The target was a DUF4314 domain-containing protein from a Deltaproteobacteria bacterium: MTIDTTKRGLRCRAKKTLRAHEATIEADTQGTVVHEVDNLDRRMILVKWDNDASLYVFPEEIEIVGDE

The starting design was a 77-residue minibinder: SSEEEKEKEYREILKLVIKRLEREFKKQGKKLSPESLKEIKQIFLQIVRANPDSEPSEIYTIAISFFYNSFILKDEQ

Here is the predicted structure of the unmutated complex.
Amino acid sequence: MTIDTTKRGLRCRAKKTLRAHEATIEADTQGTVVHEVDNLDRRMILVKWDNDASLYVFPEEIEIVGDE
Amino acid sequence: SSEEEKEKEYREILKLVIKRLEREFKKQGKKLSPESLKEIKQIFLQIVRANPDSEPSEIYTIAISFFYNSFILKDEQ
């Protein structure tokens, strides 16, 4: 597993409702990118969501908010 | 909390993660292999090290989301 922190701190938004076992993140919820991981050929992004959950998501499930 | 208390709590959380994943695999008629268990333990330590400011309860949720996406969702078609 390779951890990449270069995007830490970027704001992001859920593109759709994300149904994780520990939480549901409604579409358009915002969060902050913590880091990215590459485990085998699966890239995931850890996001600390504004609604209190921290979850790994797939890149296609989020978009980075604004180029400022 | 002290370093010793954190380490003890992380070991308990790892046990809970493994039990949760065994339960999820059982629902699919699968069993965690010894090689998968070894990988889970190694990755769990990396997750802990990658999140030094996270409380142990947050580590559980983070770890479950990682392993569910890696093992459970990958096998669904």

The site lay mostly on the target's strands, where Val37, Met44, Leu46, Leu55 and Tyr56 offered a largely hydrophobic surface, with Met1, His21, Glu22 and Phe58 contributing from loops. The binder's third helix met the strands through Ile62, Ser65, Phe66 and Asn69. Its first helix reached target His21 and Glu22, and its second lay against target Met1. All structures were computed, and every statement about binding was a prediction from a modeled interface rather than a measurement.

## Candidate 1

The R20V/I62L variant was predicted to leave the binder far less able to bind the target. In the first helix, Val20 touched target His21 but lost arginine's hydrogen bond to it and the salt bridge with Glu22. Binder Leu62 kept isoleucine's partners, so the lost polar contacts seemed the likelier cause, although the mutations were not separated.

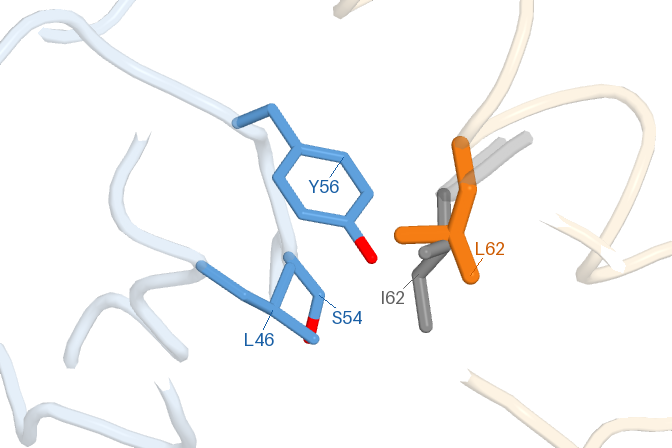
I62L beside target Leu46, Ser54 and Tyr56, with the old side chain gray, the new one orange and target residues blue. The close-ups each come from a single predicted structure, whose polar contacts are dashed; the description keeps to bonds found in a majority of the models.

## Candidate 2

With S65L/Y68K, the modeled binder fell far short of the running best, still the starting design. Binder Ser65 had hydrogen-bonded to the backbone of target Tyr56, and binder Tyr68 to target His21. The variant could not be placed reliably, so crowding by leucine or an ill-suited lysine charge remained conjectures.

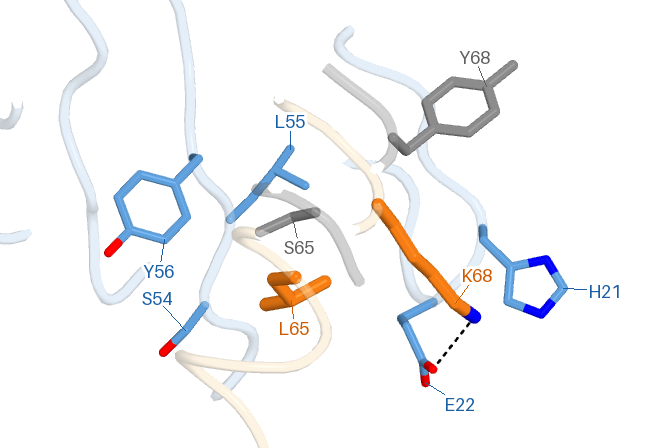
S65L/Y68K with target His21, Glu22, Ser54, Leu55 and Tyr56.

## Candidate 3

I64L/Y68F/L73G was predicted to make the binder bind better, and this became the running best. Binder Leu64 still rested on target Glu22 and Phe68 on target His21, while loop position 73 traded a marginal contact with target Phe58 for one with His21. Binder positions 20 and 68 both lost their hydrogen bonds to His21. Those bonds therefore appeared dispensable, but the contacts did not explain the gain.

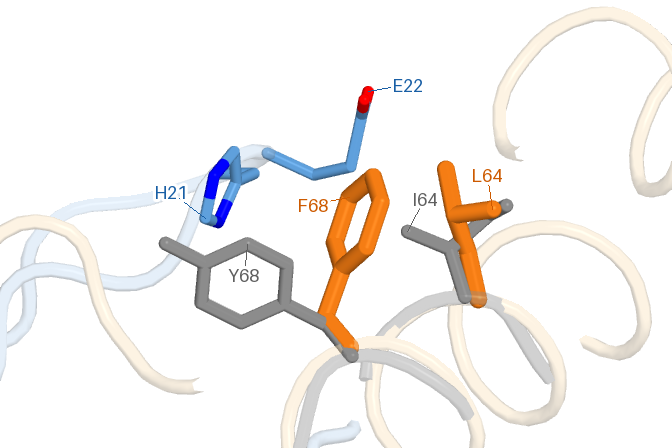
I64L/Y68F with target His21 and Glu22.

## Candidate 4

E35K/I62Q/F66M, when placed in the running best, shifted predicted binding sharply for the worse, and no dependable binding mode emerged. Binder Glu35 had made no lasting contact, whereas Ile62 and Phe66 had covered much of the hydrophobic surface, including target Met44, Leu46 and Tyr56. A polar glutamine there may have been costly, though no single mutation could be blamed.

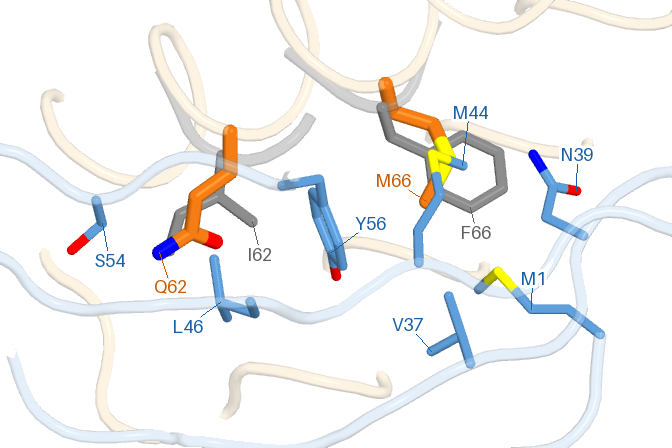
I62Q/F66M with target Met1, Val37, Met44, Leu46 and Tyr56.

## Candidate 5

The S65R/N69F change greatly decreased the binder's predicted affinity. Binder Ser65 and Asn69 had each hydrogen-bonded to the backbone of target Tyr56. Phenylalanine's side chain cannot form such a bond, and arginine is much longer than serine, so the pair plausibly disrupted a close fit against the strand. The variant's position was too uncertain to confirm this.

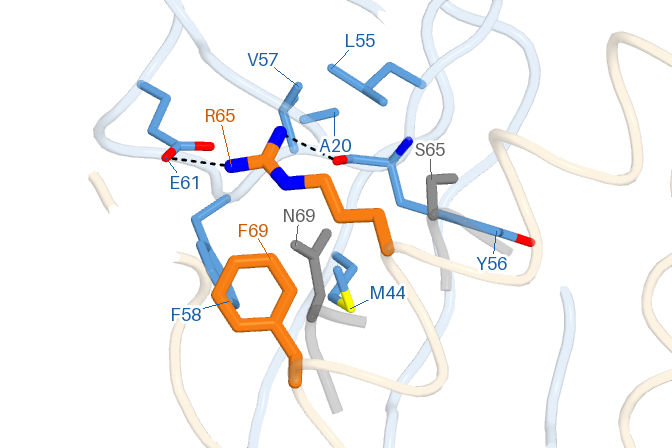
S65R/N69F with target Met44, Leu55, Tyr56 and Phe58.

## Candidate 6

The I62V/N69Q/E76K variant was expected to leave the binder less able to bind. The smaller Val62 lost contact with target Ser54, Gln69 preserved asparagine's interactions, and Lys76 only grazed target Arg42. Reduced packing at position 62 was a possible cause, despite a new hydrogen bond from binder Glu58 to target Ser54.

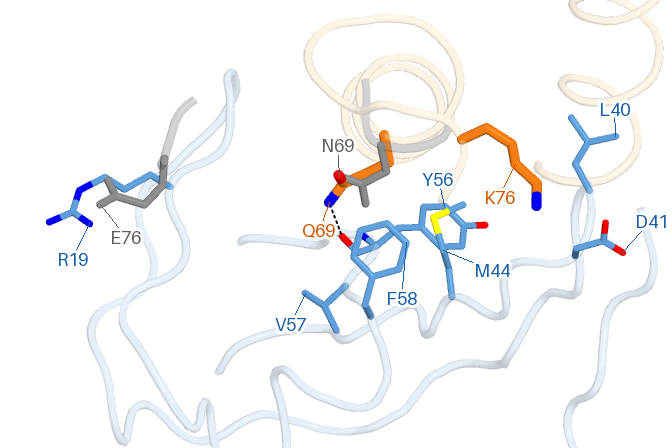
N69Q/E76K with target residues including Met44, Tyr56 and Phe58.

## Candidate 7

Carrying R20Y/E39F/E58K, the binder underperformed the running best in the prediction. Tyr20 lay against target His21 but gave up the salt bridge to Glu22, and Phe39 scarcely reached the target. Binder position 58 exchanged a salt bridge with target Lys48 for one with Asp52. Elsewhere, binder Phe68 left target His21 and binder Lys74 approached the like-charged target Arg42, so poorer electrostatics may have contributed.

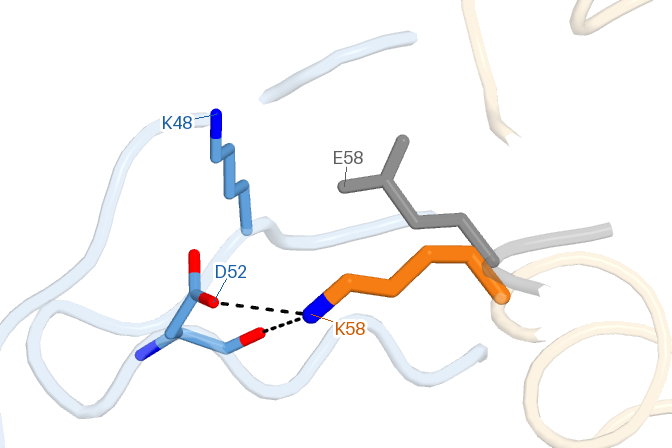
E58K with target Lys48 and Asp52.

## Candidate 8

Introducing Q28R/I43T shifted computed binding favorably, and both mutations were carried forward. In the first helix, Arg28 brushed target His21, where glutamine had made no stable contact. In the second, the smaller, more polar Thr43 retained only a trace of isoleucine's contact with target Met1. These peripheral changes offered no clear explanation.

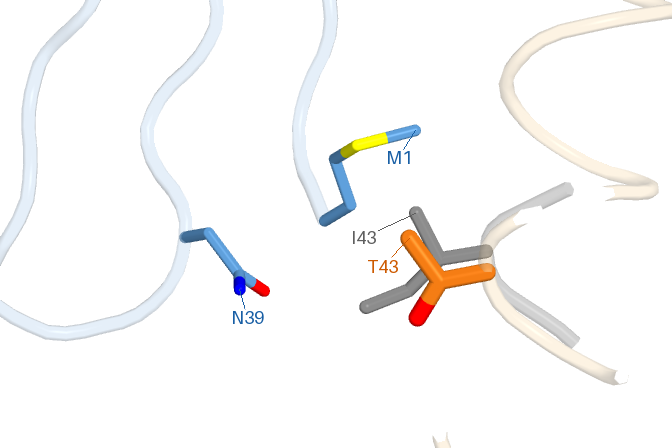
I43T with target Met1 and Asn39.

## Candidate 9

Within the binder, R20F/F66L decreased predicted affinity. Phe20 replaced the salt bridge to target Glu22 with packing against His21, while Leu66 kept target Met1, Met44 and Tyr56 but lost Asn39. The second helix gained contacts with target Met1 and Leu40 and lost one with Ile3. Removal of the Arg20 charge was again a plausible cost.

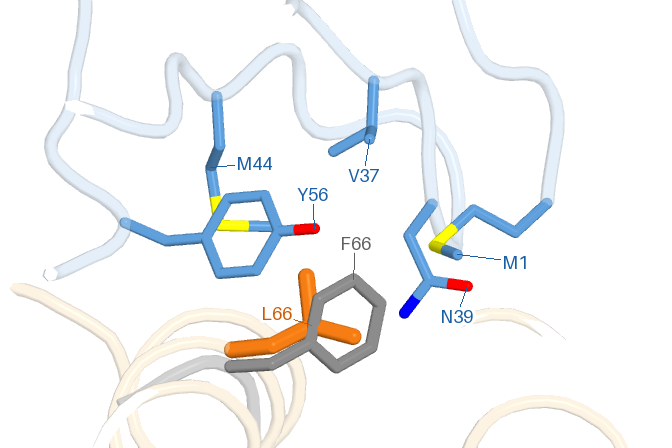
F66L with target Met1, Val37, Asn39, Met44 and Tyr56.

## Candidate 10

The N51L/F66M/F68T variant was predicted to bind better and became the running best. In the binder loop before the third helix, Leu51 settled against target His35 and Leu46, which asparagine had only skimmed. The flexible Met66 kept target Met44 and Tyr56, exchanging Met1 and Asn39 for Val37, and Thr68 still touched target His21. Binder Gln46 also gained a hydrogen bond to the backbone of target Met1.

Extended hydrophobic coverage may have helped, although the credit belonged to the set. Since F66M was tolerated here, it was unlikely to explain candidate 4 alone.

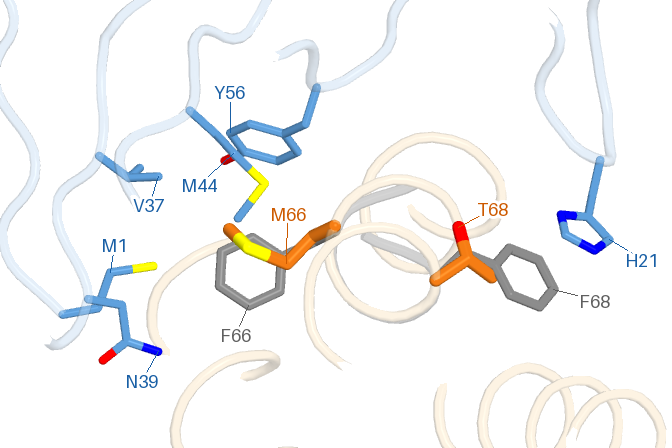
F66M/F68T with target His21, Val37, Met44 and Tyr56.

## Candidate 11

With R20I/I47L/S70I, the modeled binder performed far below the running best. Leu47 gained packing against target Tyr56, and Ile70 against target Leu40 and Met44. However, Ile20 could not pair with the charge of target Glu22, and binder Gln46 lost its hydrogen bond. Added nonpolar contact, even with a new bond from binder Tyr60 to Glu22, apparently did not compensate.

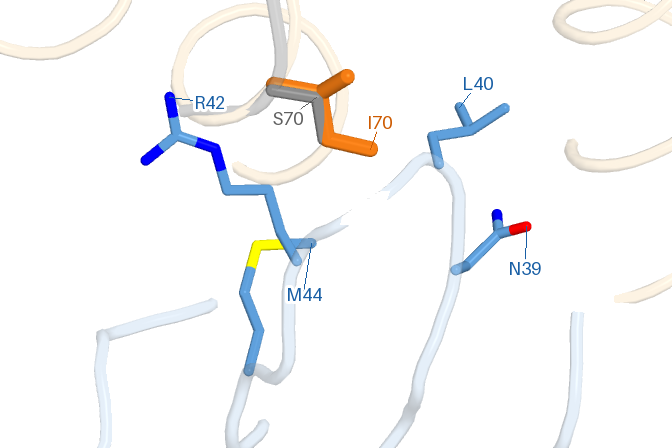
S70I with target Asn39, Leu40, Arg42 and Met44.

## Candidate 12

Q46E/I62Q/G73K made the binder bind worse in the model. Glu46 lost the hydrogen bond to the backbone of target Met1, and Gln62 kept target Ser54 but lost Leu46 and Tyr56, consistent with that patch preferring a hydrophobic partner. Lys73 took over the contact with target Phe58 from binder Lys74, which also lost its salt bridge to target Glu61. Any of these losses could have mattered.

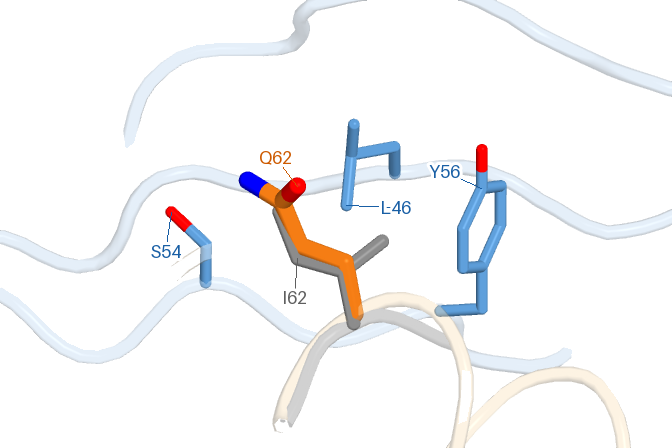
I62Q with target Leu46, Ser54 and Tyr56.

## Candidate 13

L51V/Y60D, placed in the running best, caused a large unfavorable shift in predicted binding. The shorter Val51 hardly reached target His35 and Leu46. Asp60 lost tyrosine's contact with target Glu22, whose negative charge it may have repelled. Binder Arg20 and Thr68 also stopped packing against target His21, and binder Gln46 lost its hydrogen bond, suggesting a wider loosening.

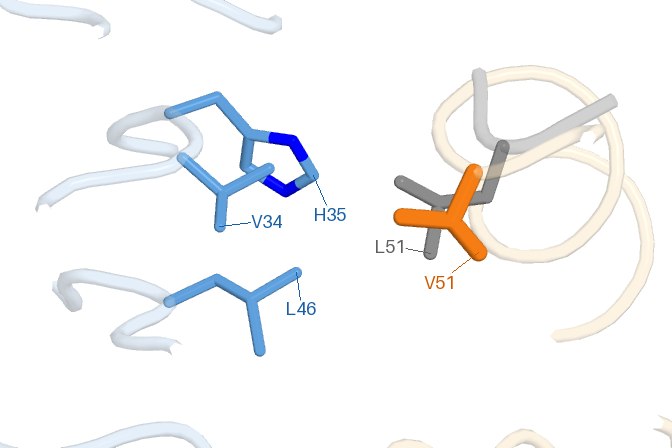
L51V with target Val34, His35 and Leu46.

## Candidate 14

The R20V/E39I/S70N change lowered the binder's computed affinity. Ile39 and Asn70, at previously marginal positions, both came to rest on target Leu40. Val20 kept target His21 but lost the Glu22 salt bridge, and binder Thr68 slipped off His21. As in candidate 11, contact with Leu40 seemed a poor exchange for these interactions.

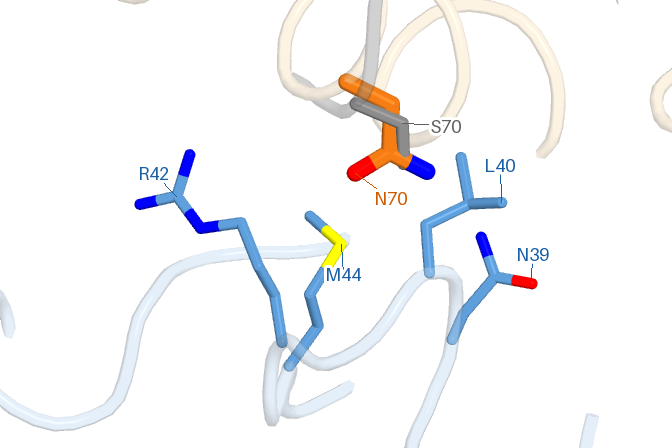
S70N with target Asn39, Leu40, Arg42 and Met44.

## Candidate 15

The I62R/S70A/K74E variant was expected to be far less able to bind, and yielded no trustworthy arrangement of the complex. Binder Ser70 had been marginal, but Arg62 put a long, charged side chain where isoleucine had met target Leu46 and Tyr56. Glu74 reversed the charge that had paired with target Glu61. Either could have destabilized the interface.

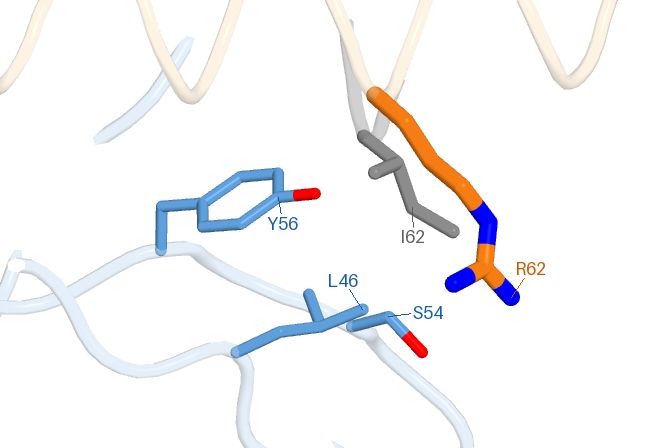
I62R with target Leu46, Ser54 and Tyr56.

## Candidate 16

Bearing R20I/F67L/S70A, the binder was predicted to underperform the running best by a wide margin. Ile20 lost the salt bridge to target Glu22, Ala70 remained peripheral, and contacts with target Met1 and His21 thinned. Neither phenylalanine nor leucine at binder position 67 engaged the target consistently, so any effect there was presumably indirect, perhaps through the binder's own packing.

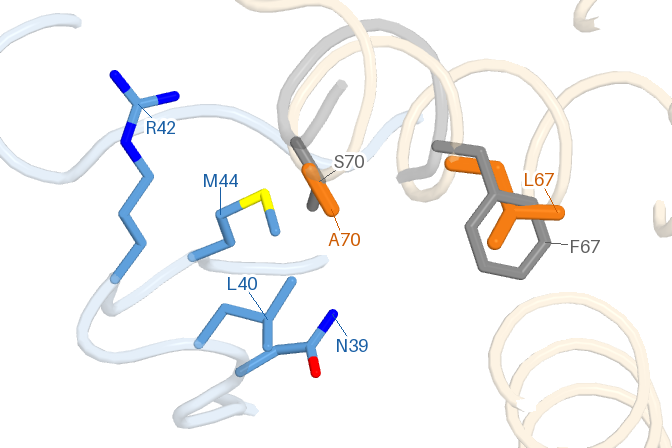
F67L/S70A with target Asn39, Leu40, Arg42 and Met44.

## Candidate 17

E24Q/N69H was predicted to make the binder bind far worse. Gln24 kept its hydrogen bond to target His21 but no longer packed there, and binder Leu64 and Thr68 lost target Glu22 and His21, respectively. Yet His69 retained asparagine's contacts and added others with target Arg42 and Tyr56. The larger ring may have displaced the helix, but the contacts did not account for so large a decline.

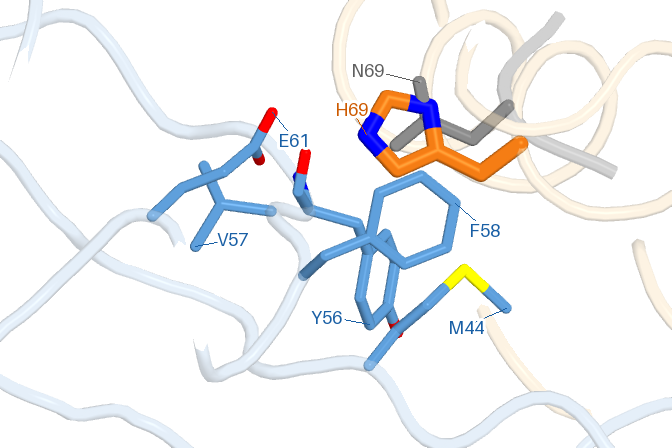
N69H with target Met44, Tyr56, Val57, Phe58 and Glu61.

## The resulting design and the target's preferences

Candidate 10 was the best overall, with far better predicted binding than the start. It combined I64L/Y68F/L73G, Q28R/I43T and N51L/F66M/F68T, so that position 68 ended as threonine.

Its sequence was: SSEEEKEKEYREILKLVIKRLEREFKKRGKKLSPESLKEIKQTFLQIVRALPDSEPSEIYTIALSMFTNSFIGKDEQ

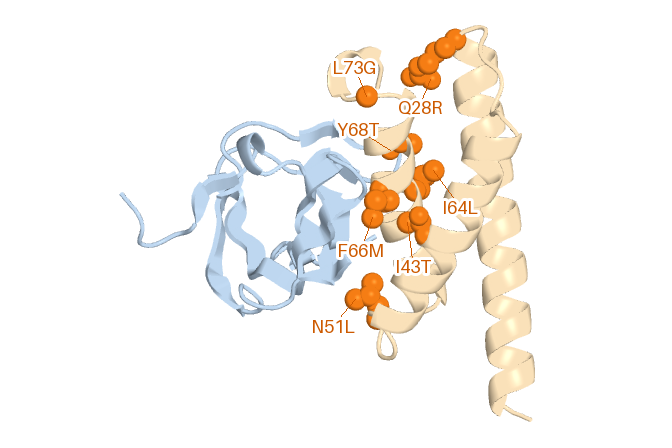
The final complex, with the target pale blue, the binder pale orange and side chains that differ from the start as orange spheres.

The predictions favored hydrophobic coverage of the target's strands: binder Leu51 against target His35 and Leu46, Ile62 against target Leu46 and Tyr56, and Met66 against target Val37, Met44 and Tyr56. Alongside these, they favored the binder's compact, polar Ser65 and Asn69, both bonded to the backbone of target Tyr56.

Around this center, the favored design paired binder Arg20 with target Glu22 and binder Lys74 with target Glu61. Binder Glu24 and Gln46 supplied hydrogen bonds to target His21 and the Met1 backbone, and binder Tyr60 and Leu64 lay against target Glu22. Binder position 68 needed neither an aromatic ring nor a hydrogen bond to His21.

Because mutations always came in groups, preferences at single positions remained inferences. The most consistent were that every candidate replacing binder Arg20 or Ile62 was predicted to bind worse. The predictions also argued against enlarging binder positions 65 and 69, shortening Leu51, placing acidic residues at 60 or 74, and giving up a salt bridge for extra nonpolar contact near target Leu40.